An aspartate on one helix of this target, a YpoC-like domain-containing protein from Pontibacillus yanchengensis, sits beside a patch of isoleucines and leucine. The starting binder, a nanobody, hydrogen bonds to it through the backbone of its CDR3 loop, while CDR2 meets an acidic loop nearby.

Target: MYSIDSIDTWKKERDYIASLYKSRQNQKASSCMEKHIIGFIQSLYQLNEREYRDDASIHKDIEGFQYKPMNTVDRLTFIDHSKQHYHAYIQLDELYESLEKQFAKAKVLKKKDQS

Starting nanobody: QVQLVESGGGPVEAGGSLRLSCAASGRTSDIYRMAWFRQAPGKEREFLSVLNWKTGSPSIADSVKGRFTMSRDPAKITVYLQMNGLKPEDTAVYYCAASSSILGKDITSEDEYTDWGQGTQVTVSS

Predicted structure:
Amino acid sequence: MYSIDSIDTWKKERDYIASLYKSRQNQKASSCMEKHIIGFIQSLYQLNEREYRDDASIHKDIEGFQYKPMNTVDRLTFIDHSKQHYHAYIQLDELYESLEKQFAKAKVLKKKDQS
Amino acid sequence: QVQLVESGGGPVEAGGSLRLSCAASGRTSDIYRMAWFRQAPGKEREFLSVLNWKTGSPSIADSVKGRFTMSRDPAKITVYLQMNGLKPEDTAVYYCAASSSILGKDITSEDEYTDWGQGTQVTVSS
């Protein structure tokens, strides 16, 4: 069973976060983005059936995941370091969209393995 | 920029205990991880523990597990290292470190951390 709670939470909150950037509340936007970056990572671990630990070497773990958006590590690294800027929001929104597709892909492939 | 100040070091007899403190100031909203390292004379810095600042969950290096524990006080923006059962080989300068990166490449490496305290000396006599 795959969790989509973080994807749904992002979809609920993303317009508010965009409005924070547009009204020059970039520090508040950055704080909101941090929550959703963590949520993305947690969902990615769950998709790959790996334990998320607070002390994980997230970079190395993601490099080994079977189900992940293209260039996940590089894209997350950019977003993490650029949270003060609206472009990070655009990139995170694209990552969440890709993650949703990865959940759908994983569901299909696991059905094929059930015989 | 985050400023880190360690305190609580000093002489202690073998078998004794010390509690180190590290108070953070400056841009502390950027802190994601805080860690303790130590450096004995002539040796490289050794990772001891790390704490996720957002959850308060610590992890302790195997070499000191069972004797050392890490905790925080979020109101004072301070982390602690409780050291029990101290041995002469624990003699070192103890350093506090902080990182703002969510993605950790190697959270046990000193290269992960951009902000460092000045260190506090712990000296364990036989």
């Amino acid at each position: 069973m795959y969790s989509i709670d973080s994807i749904d939470t992002w979809k609920k909150e993303r317009d508010y976060i965009a409005s924070l950037y547009k009204s020059r509340q970039n520090q508040k936007a950055s704080s909101c983005m941090e929550k959703h970056i963590i949520g993305f990572i947690q969902s990615l671990y769950q998709l790959n059936e790996r334990e998320y630990r607070d002390d994980a070497s997230i970079h190395k773990d993601i490099e080994g995941f079977q189900y992940k958006p293209m260039n996940t590590v590089d894209r997350l690294t950019f977003i993490d370091h650029s949270k003060q800027h609206y472009h990070a929001y655009i990139q995170l929104d694209e990552l969440y969209e890709s993650l949703e597709k990865q959940f759908a892909k994983a569901k299909v492939l696991k059905k094929k393995d059930q015989s | 920029q985050v400023q880190l100040v360690e305190s609580g070091g000093g002489p202690v007899e073998a078998g004794g205990s010390l509690r180190l403190s590290c108070a953070a100031s400056g841009r502390t909203s950027d802190i994601y991880r805080m860690a303790w390292f130590r450096q004995a004379p002539g040796k490289e810095r050794e990772f001891l523990s790390v704490l996720n600042w957002k959850t308060g969950s610590p992890s302790i290096a195997d070499s000191v597990k069972g004797r050392f524990t890490m905790s925080r006080d979020p109101a004072k923006i301070t982390v602690y290292l409780q050291m029990n059962g101290l041995k002469p080989e624990d003699t070192a300068v103890y350093y506090c470190a902080a990182s703002s990166s969510i993605l950790g490449k190697d959270i046990t490496s000193e290269d992960e951390y951009t902000d460092w305290g000045q260190g506090t000396q712990v000296t364990v006599s036989s």

Every structure and binding verdict here is computed, not measured. Numbering runs sequentially along each chain rather than following an antibody scheme.

## Ile102 to Val

Problem: Would Ile102 to Val in CDR3 hurt binding?

Solution: Yes, it's predicted to hurt. Valine keeps the backbone hydrogen bond to target Asp80 but trades packing on that residue for target Ile38. One carbon shorter, it may fill the site less well.

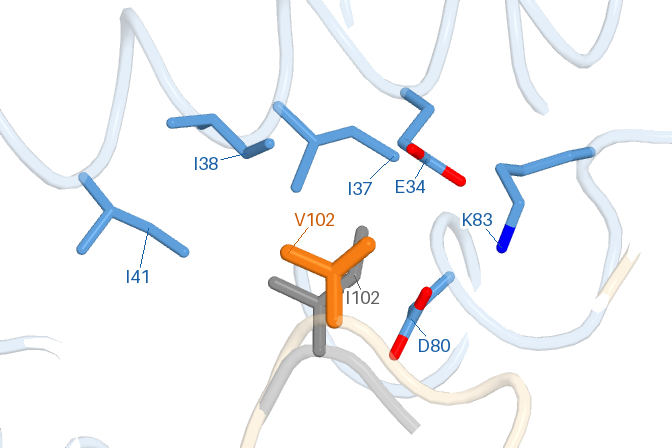
Ile102 to Val near target Glu34, Ile38 and Asp80, with the old side chain gray, the new orange and target residues blue. Each close-up shows one of several predicted models, with close polar atoms joined by dashes; the text follows the consensus of the predictions, so the two can differ.

## Ser101 to Arg

Problem: Real talk, is Ser101 to Arg in CDR3 bad news?

Solution: No, the prediction is neutral. Serine only grazes the target, while arginine rests against its His81. Binder Gly104 loses its backbone bond to target Ile58, perhaps offsetting the gain. Serine stays.

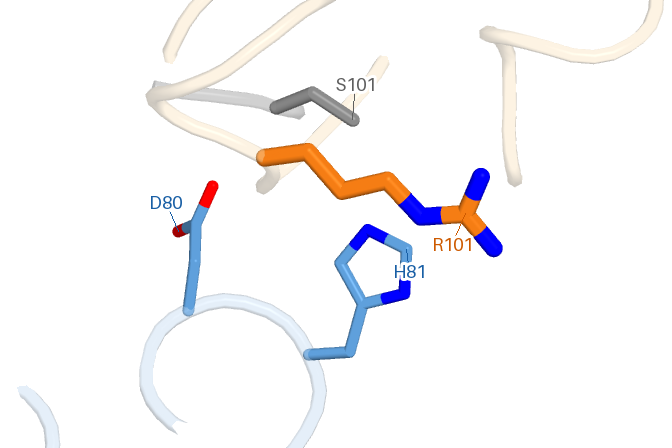
Ser101 to Arg near target Asp80 and His81.

## Lys54 to Arg

Problem: Is binding lower or higher after Lys54 to Arg in CDR2?

Solution: Higher, by prediction. Both residues form a salt bridge with target Glu34, but arginine also packs against it, probably helped by its broad, flat tip. This becomes the current lead.

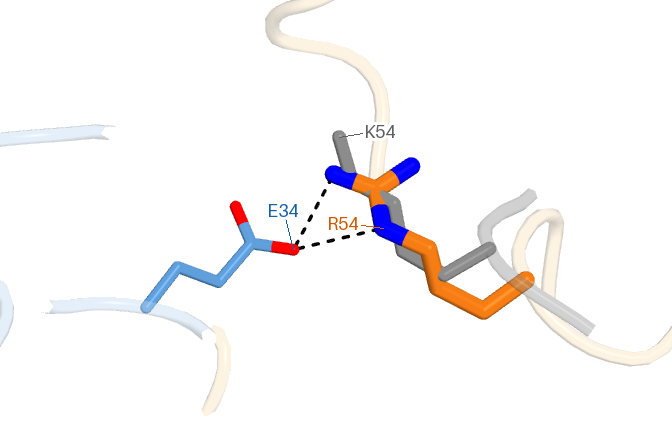
Lys54 to Arg near target Glu34.

## Leu103 to Phe

Problem: Would Leu103 to Phe in CDR3 weaken the grip?

Solution: Yes, it's expected to. Leucine packs on target Leu76, and the ring reaches further, to Ile58, Ile62 and Val73. However, CDR2 loses packing on target Asp54 and Asp55, suggesting that the bulk shifts the binder.

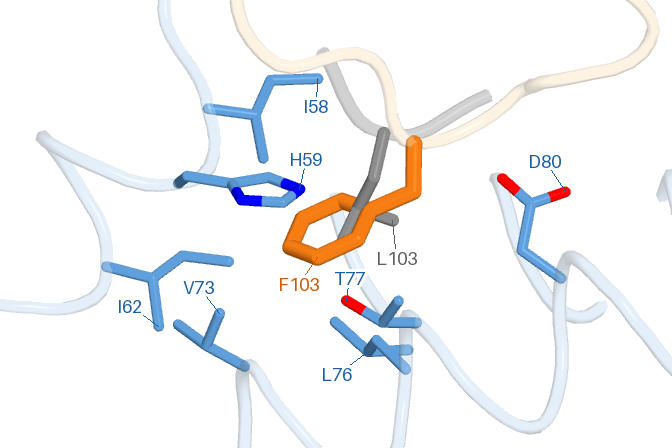
Leu103 to Phe near target Ile58, Ile62, Val73 and Leu76.

## Tyr32 to Met

Problem: Is Tyr32 to Met in CDR1 bad news?

Solution: Yes, predicted binding suffers. Tyrosine leans on target Ile38, which the slimmer methionine hardly reaches. Binder Gly104 also loses a backbone bond to target His59.

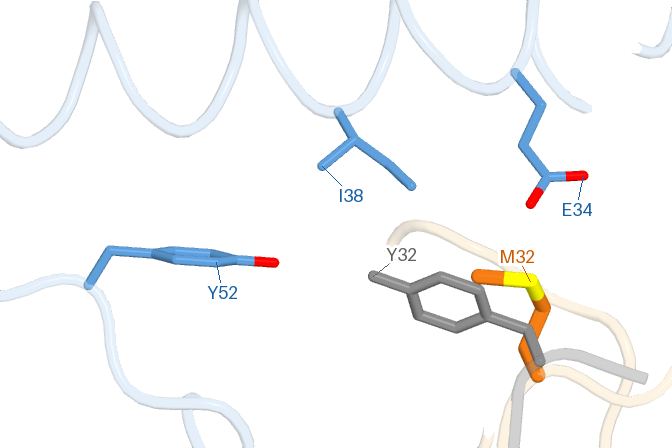
Tyr32 to Met near target Glu34, Ile38 and Tyr52.

## Ser59 to Arg

Problem: Is binding lower or higher after Ser59 to Arg in CDR2?

Solution: Neither; it computes as essentially the same. Arginine still touches target Asp55, but drops serine's hydrogen bond and forms no salt bridge. Binder Ser57 gains a bond to target Asp54, possibly compensating. The current lead stands.

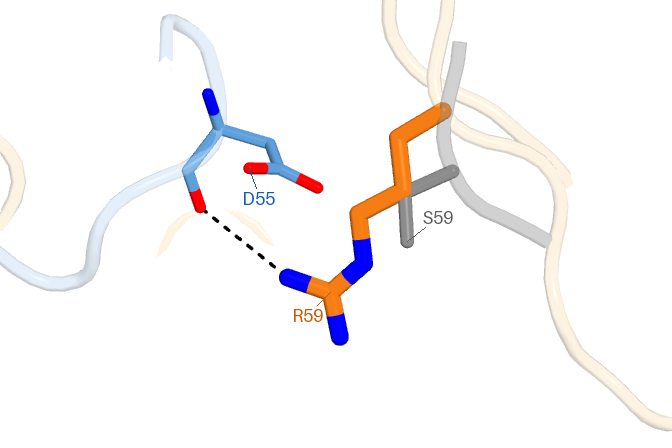
Ser59 to Arg near target Asp55.

## Gly104 to Ser, Tyr113 to Ser

Problem: Would Gly104 to Ser plus Tyr113 to Ser, both in CDR3, hurt?

Solution: Yes, the pair is predicted to hurt. Glycine's backbone bonds to target Ile58 and His59 disappear, while position 113 makes no lasting contact either way. The loop may need glycine's flexibility, though this variant cannot separate the substitutions.

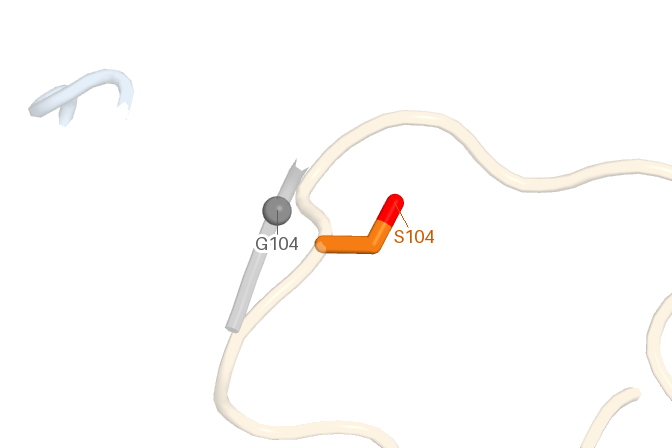
Gly104 to Ser, with no target residue close enough to draw.

## Thr55 to Val, Leu103 to His

Problem: Real talk, is Thr55 to Val with Leu103 to His bad news?

Solution: Yes, predicted binding suffers badly, and the binder's placement becomes uncertain. Valine lacks the hydroxyl that bonded to target Asp54, and histidine brings polarity to the greasy patch around target Leu76. Either could be responsible.

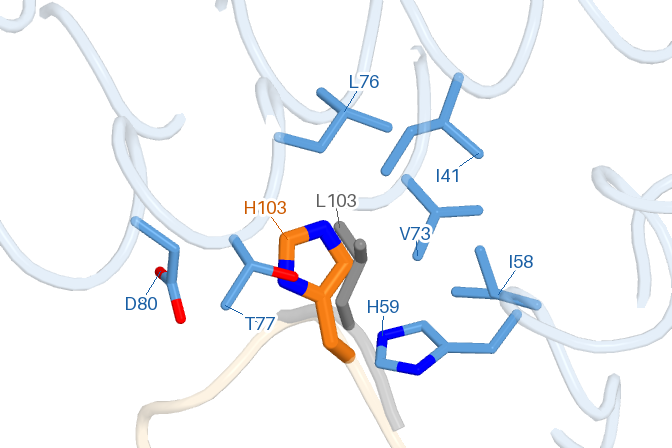
Leu103 to His near target Ile41, Ile58 and Leu76.

## Leu103 to Ile, Ile107 to Leu

Problem: Is binding lower or higher after Leu103 to Ile and Ile107 to Leu in CDR3?

Solution: Higher in the model. Ile103 keeps the contact with target Leu76 and adds packing on Asp80. Leu107 stays against target Asp55 and adds a backbone bond to target Ser57. Moving the side-chain branches may improve the fit, and both substitutions enter the current lead with shared credit.

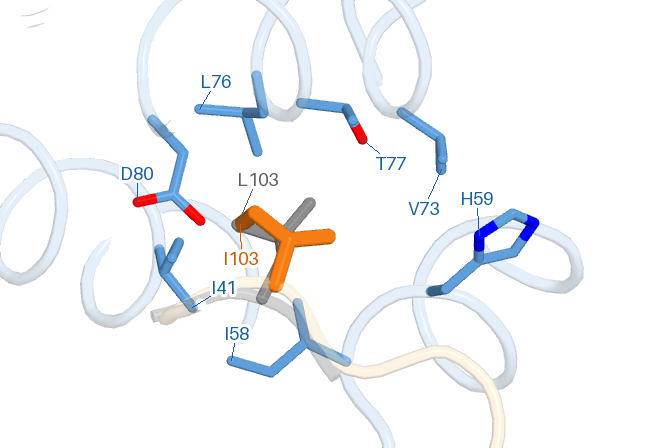
Leu103 to Ile near target Ile58, Leu76 and Asp80.

## Thr55 to Arg

Problem: Would Thr55 to Arg in CDR2 hurt binding?

Solution: Yes, it's expected to. A salt bridge to target Asp54 replaces threonine's hydrogen bond and packing. A compact polar group seems to suit this spot better than a long charged one.

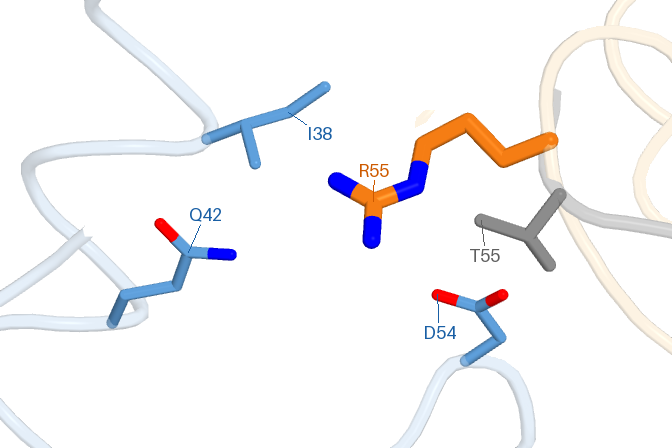
Thr55 to Arg near target Ile38, Gln42 and Asp54.

## Lys105 to Tyr

Problem: Is Lys105 to Tyr in CDR3 bad news?

Solution: No, good news: predicted binding rises. Lysine merely rests on target His59. Tyrosine packs on both His59 and Val73, and its backbone bonds to target Ile58 and His59. The ring plausibly steadies the loop, and Tyr105 joins the current lead.

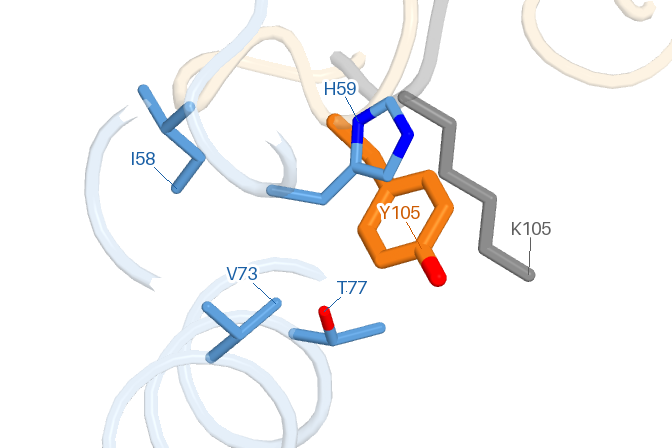
Lys105 to Tyr near target Ile58, His59 and Val73.

## Arg54 to Lys, Ile103 to Leu

Problem: Is binding lower or higher after reverting Arg54 to Lys and Ile103 to Leu?

Solution: Lower, by prediction. The salt bridge to target Glu34 survives. However, isoleucine packs on target Ile41, Ile58, Leu76, Thr77 and Asp80, whereas leucine keeps only Leu76 and loses the backbone bond to Asp80. That points toward position 103, although losing arginine may contribute.

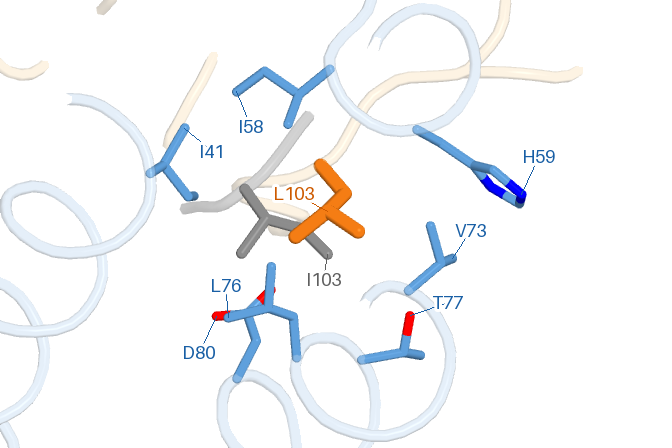
Ile103 to Leu near target Ile41, Ile58, Leu76 and Asp80.

## Asp106 to Tyr

Problem: Would Asp106 to Tyr in CDR3 loosen the hold?

Solution: Yes, it's predicted to hurt a lot. Aspartate sits against target His59, while tyrosine finds no stable partner. Binder Tyr105 also loses its backbone bond to target Ile58, so aspartate may help shape the loop.

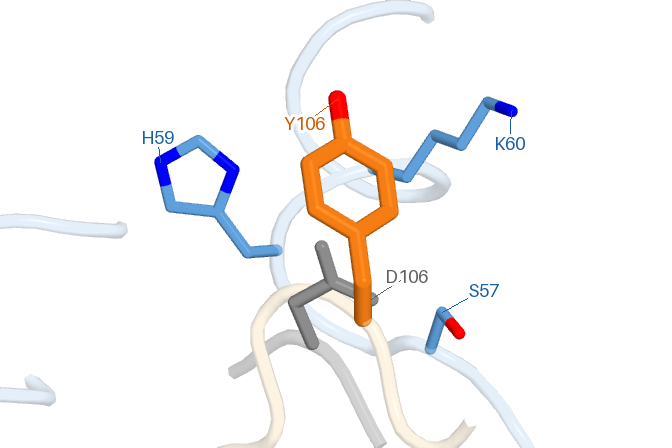
Asp106 to Tyr near target Ser57, His59 and Lys60.

## Ser59 to Phe

Problem: Real talk, is Ser59 to Phe in CDR2 bad news?

Solution: Yes, modelled binding suffers. Phenylalanine touches target Asp55 without serine's hydrogen bond. Arginine lost that bond too at no evident cost, so the likelier trouble is a nonpolar ring beside a charge.

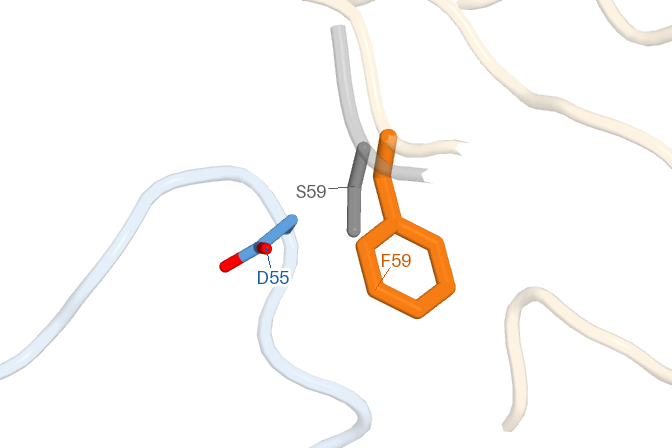
Ser59 to Phe near target Asp55.

## Ile102 to Thr, Tyr105 to His

Problem: Is binding lower or higher after Ile102 to Thr and Tyr105 to His?

Solution: Much lower, as computed. Threonine adds hydrogen bonds to target Asp80 and Lys83, while histidine trades packing on target His59 and Val73 for a bond to Thr77. The polar contacts apparently cannot repay the lost hydrophobic surface, though each substitution's share is unknown.

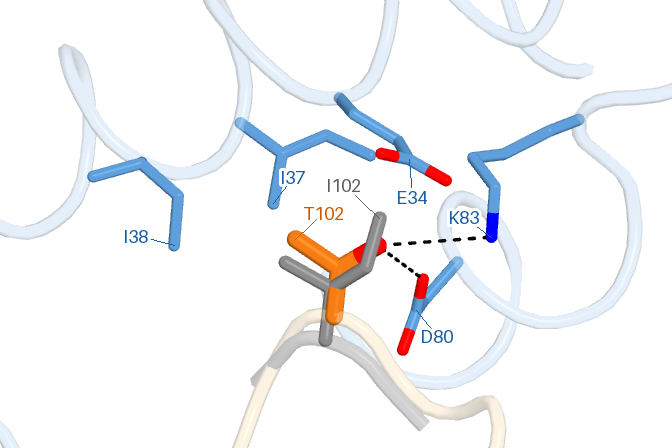
Ile102 to Thr near target Glu34, Ile38, Asp80 and Lys83.

## Ile102 to Leu, Asp106 to Leu

Problem: Would Ile102 to Leu plus Asp106 to Leu hurt?

Solution: Yes, a large drop is predicted. Position 102 shifts from target Ile38 and Lys83 toward Ile37 and Asp80, and Leu106 leaves target His59. Binder Tyr105 loses backbone pairing, echoing the earlier Asp106 replacement, but either substitution could contribute.

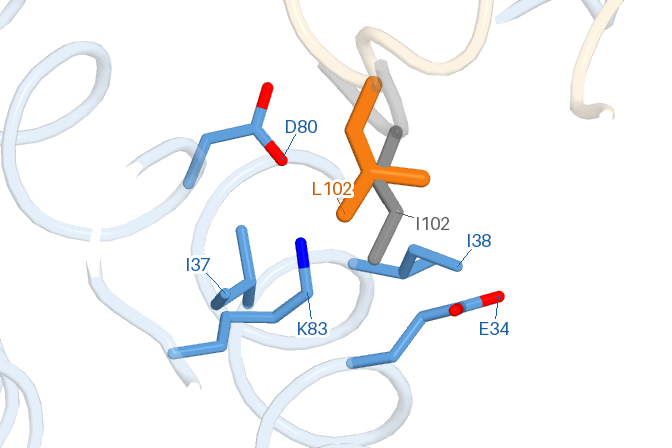
Ile102 to Leu near target Ile37, Ile38, Asp80 and Lys83.

## Tyr105 to Trp

Problem: Is Tyr105 to Trp bad news?

Solution: Yes, predicted binding falls sharply. Tryptophan still packs on target His59 and Val73 and reaches Thr77, but the backbone bonds to Ile58 and His59 vanish. The larger ring probably pushes the loop out of position.

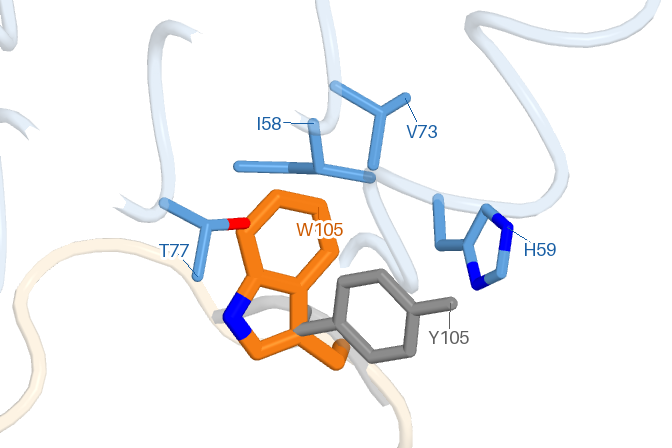
Tyr105 to Trp near target Ile58, His59, Val73 and Thr77.

## What this target wants

The best design carries Lys54 to Arg, Leu103 to Ile, Lys105 to Tyr and Ile107 to Leu. It is predicted to bind far better than the start, with moderate confidence in the interface.

Final nanobody: QVQLVESGGGPVEAGGSLRLSCAASGRTSDIYRMAWFRQAPGKEREFLSVLNWRTGSPSIADSVKGRFTMSRDPAKITVYLQMNGLKPEDTAVYYCAASSSIIGYDLTSEDEYTDWGQGTQVTVSS

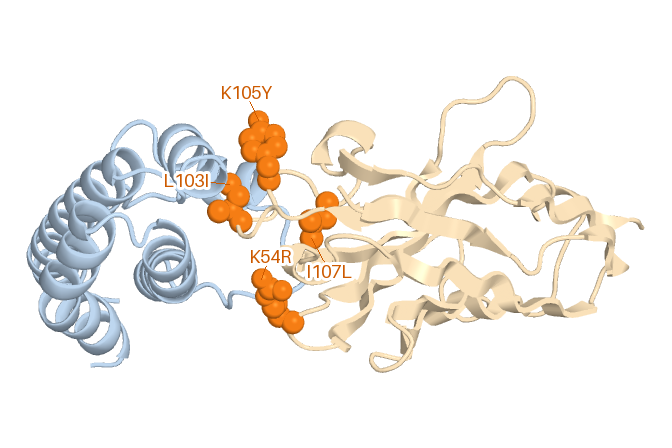
The final complex, target pale blue and binder pale orange, with substituted side chains as orange spheres.

The predictions favor a closely fitted CDR3. Binder Ile102 and Ile103 cover the target's hydrophobic patch while their backbones bond to its Asp80. Gly104 and a tyrosine-sized ring at 105 pair with the target backbone at Ile58 and His59, with binder Asp106 and Leu107 alongside.

In CDR2, they favor arginine at 54 against target Glu34, threonine at 55 against target Asp54, and a polar residue at 59 against target Asp55. In CDR1, Tyr32 is preferred over methionine.

They disfavor oversized rings at binder positions 103 and 105, shrinking Ile102, replacing Asp106, and arginine at 55. Extra contacts or charges appear worth little when they disturb the hydrogen bonds and packing already in place.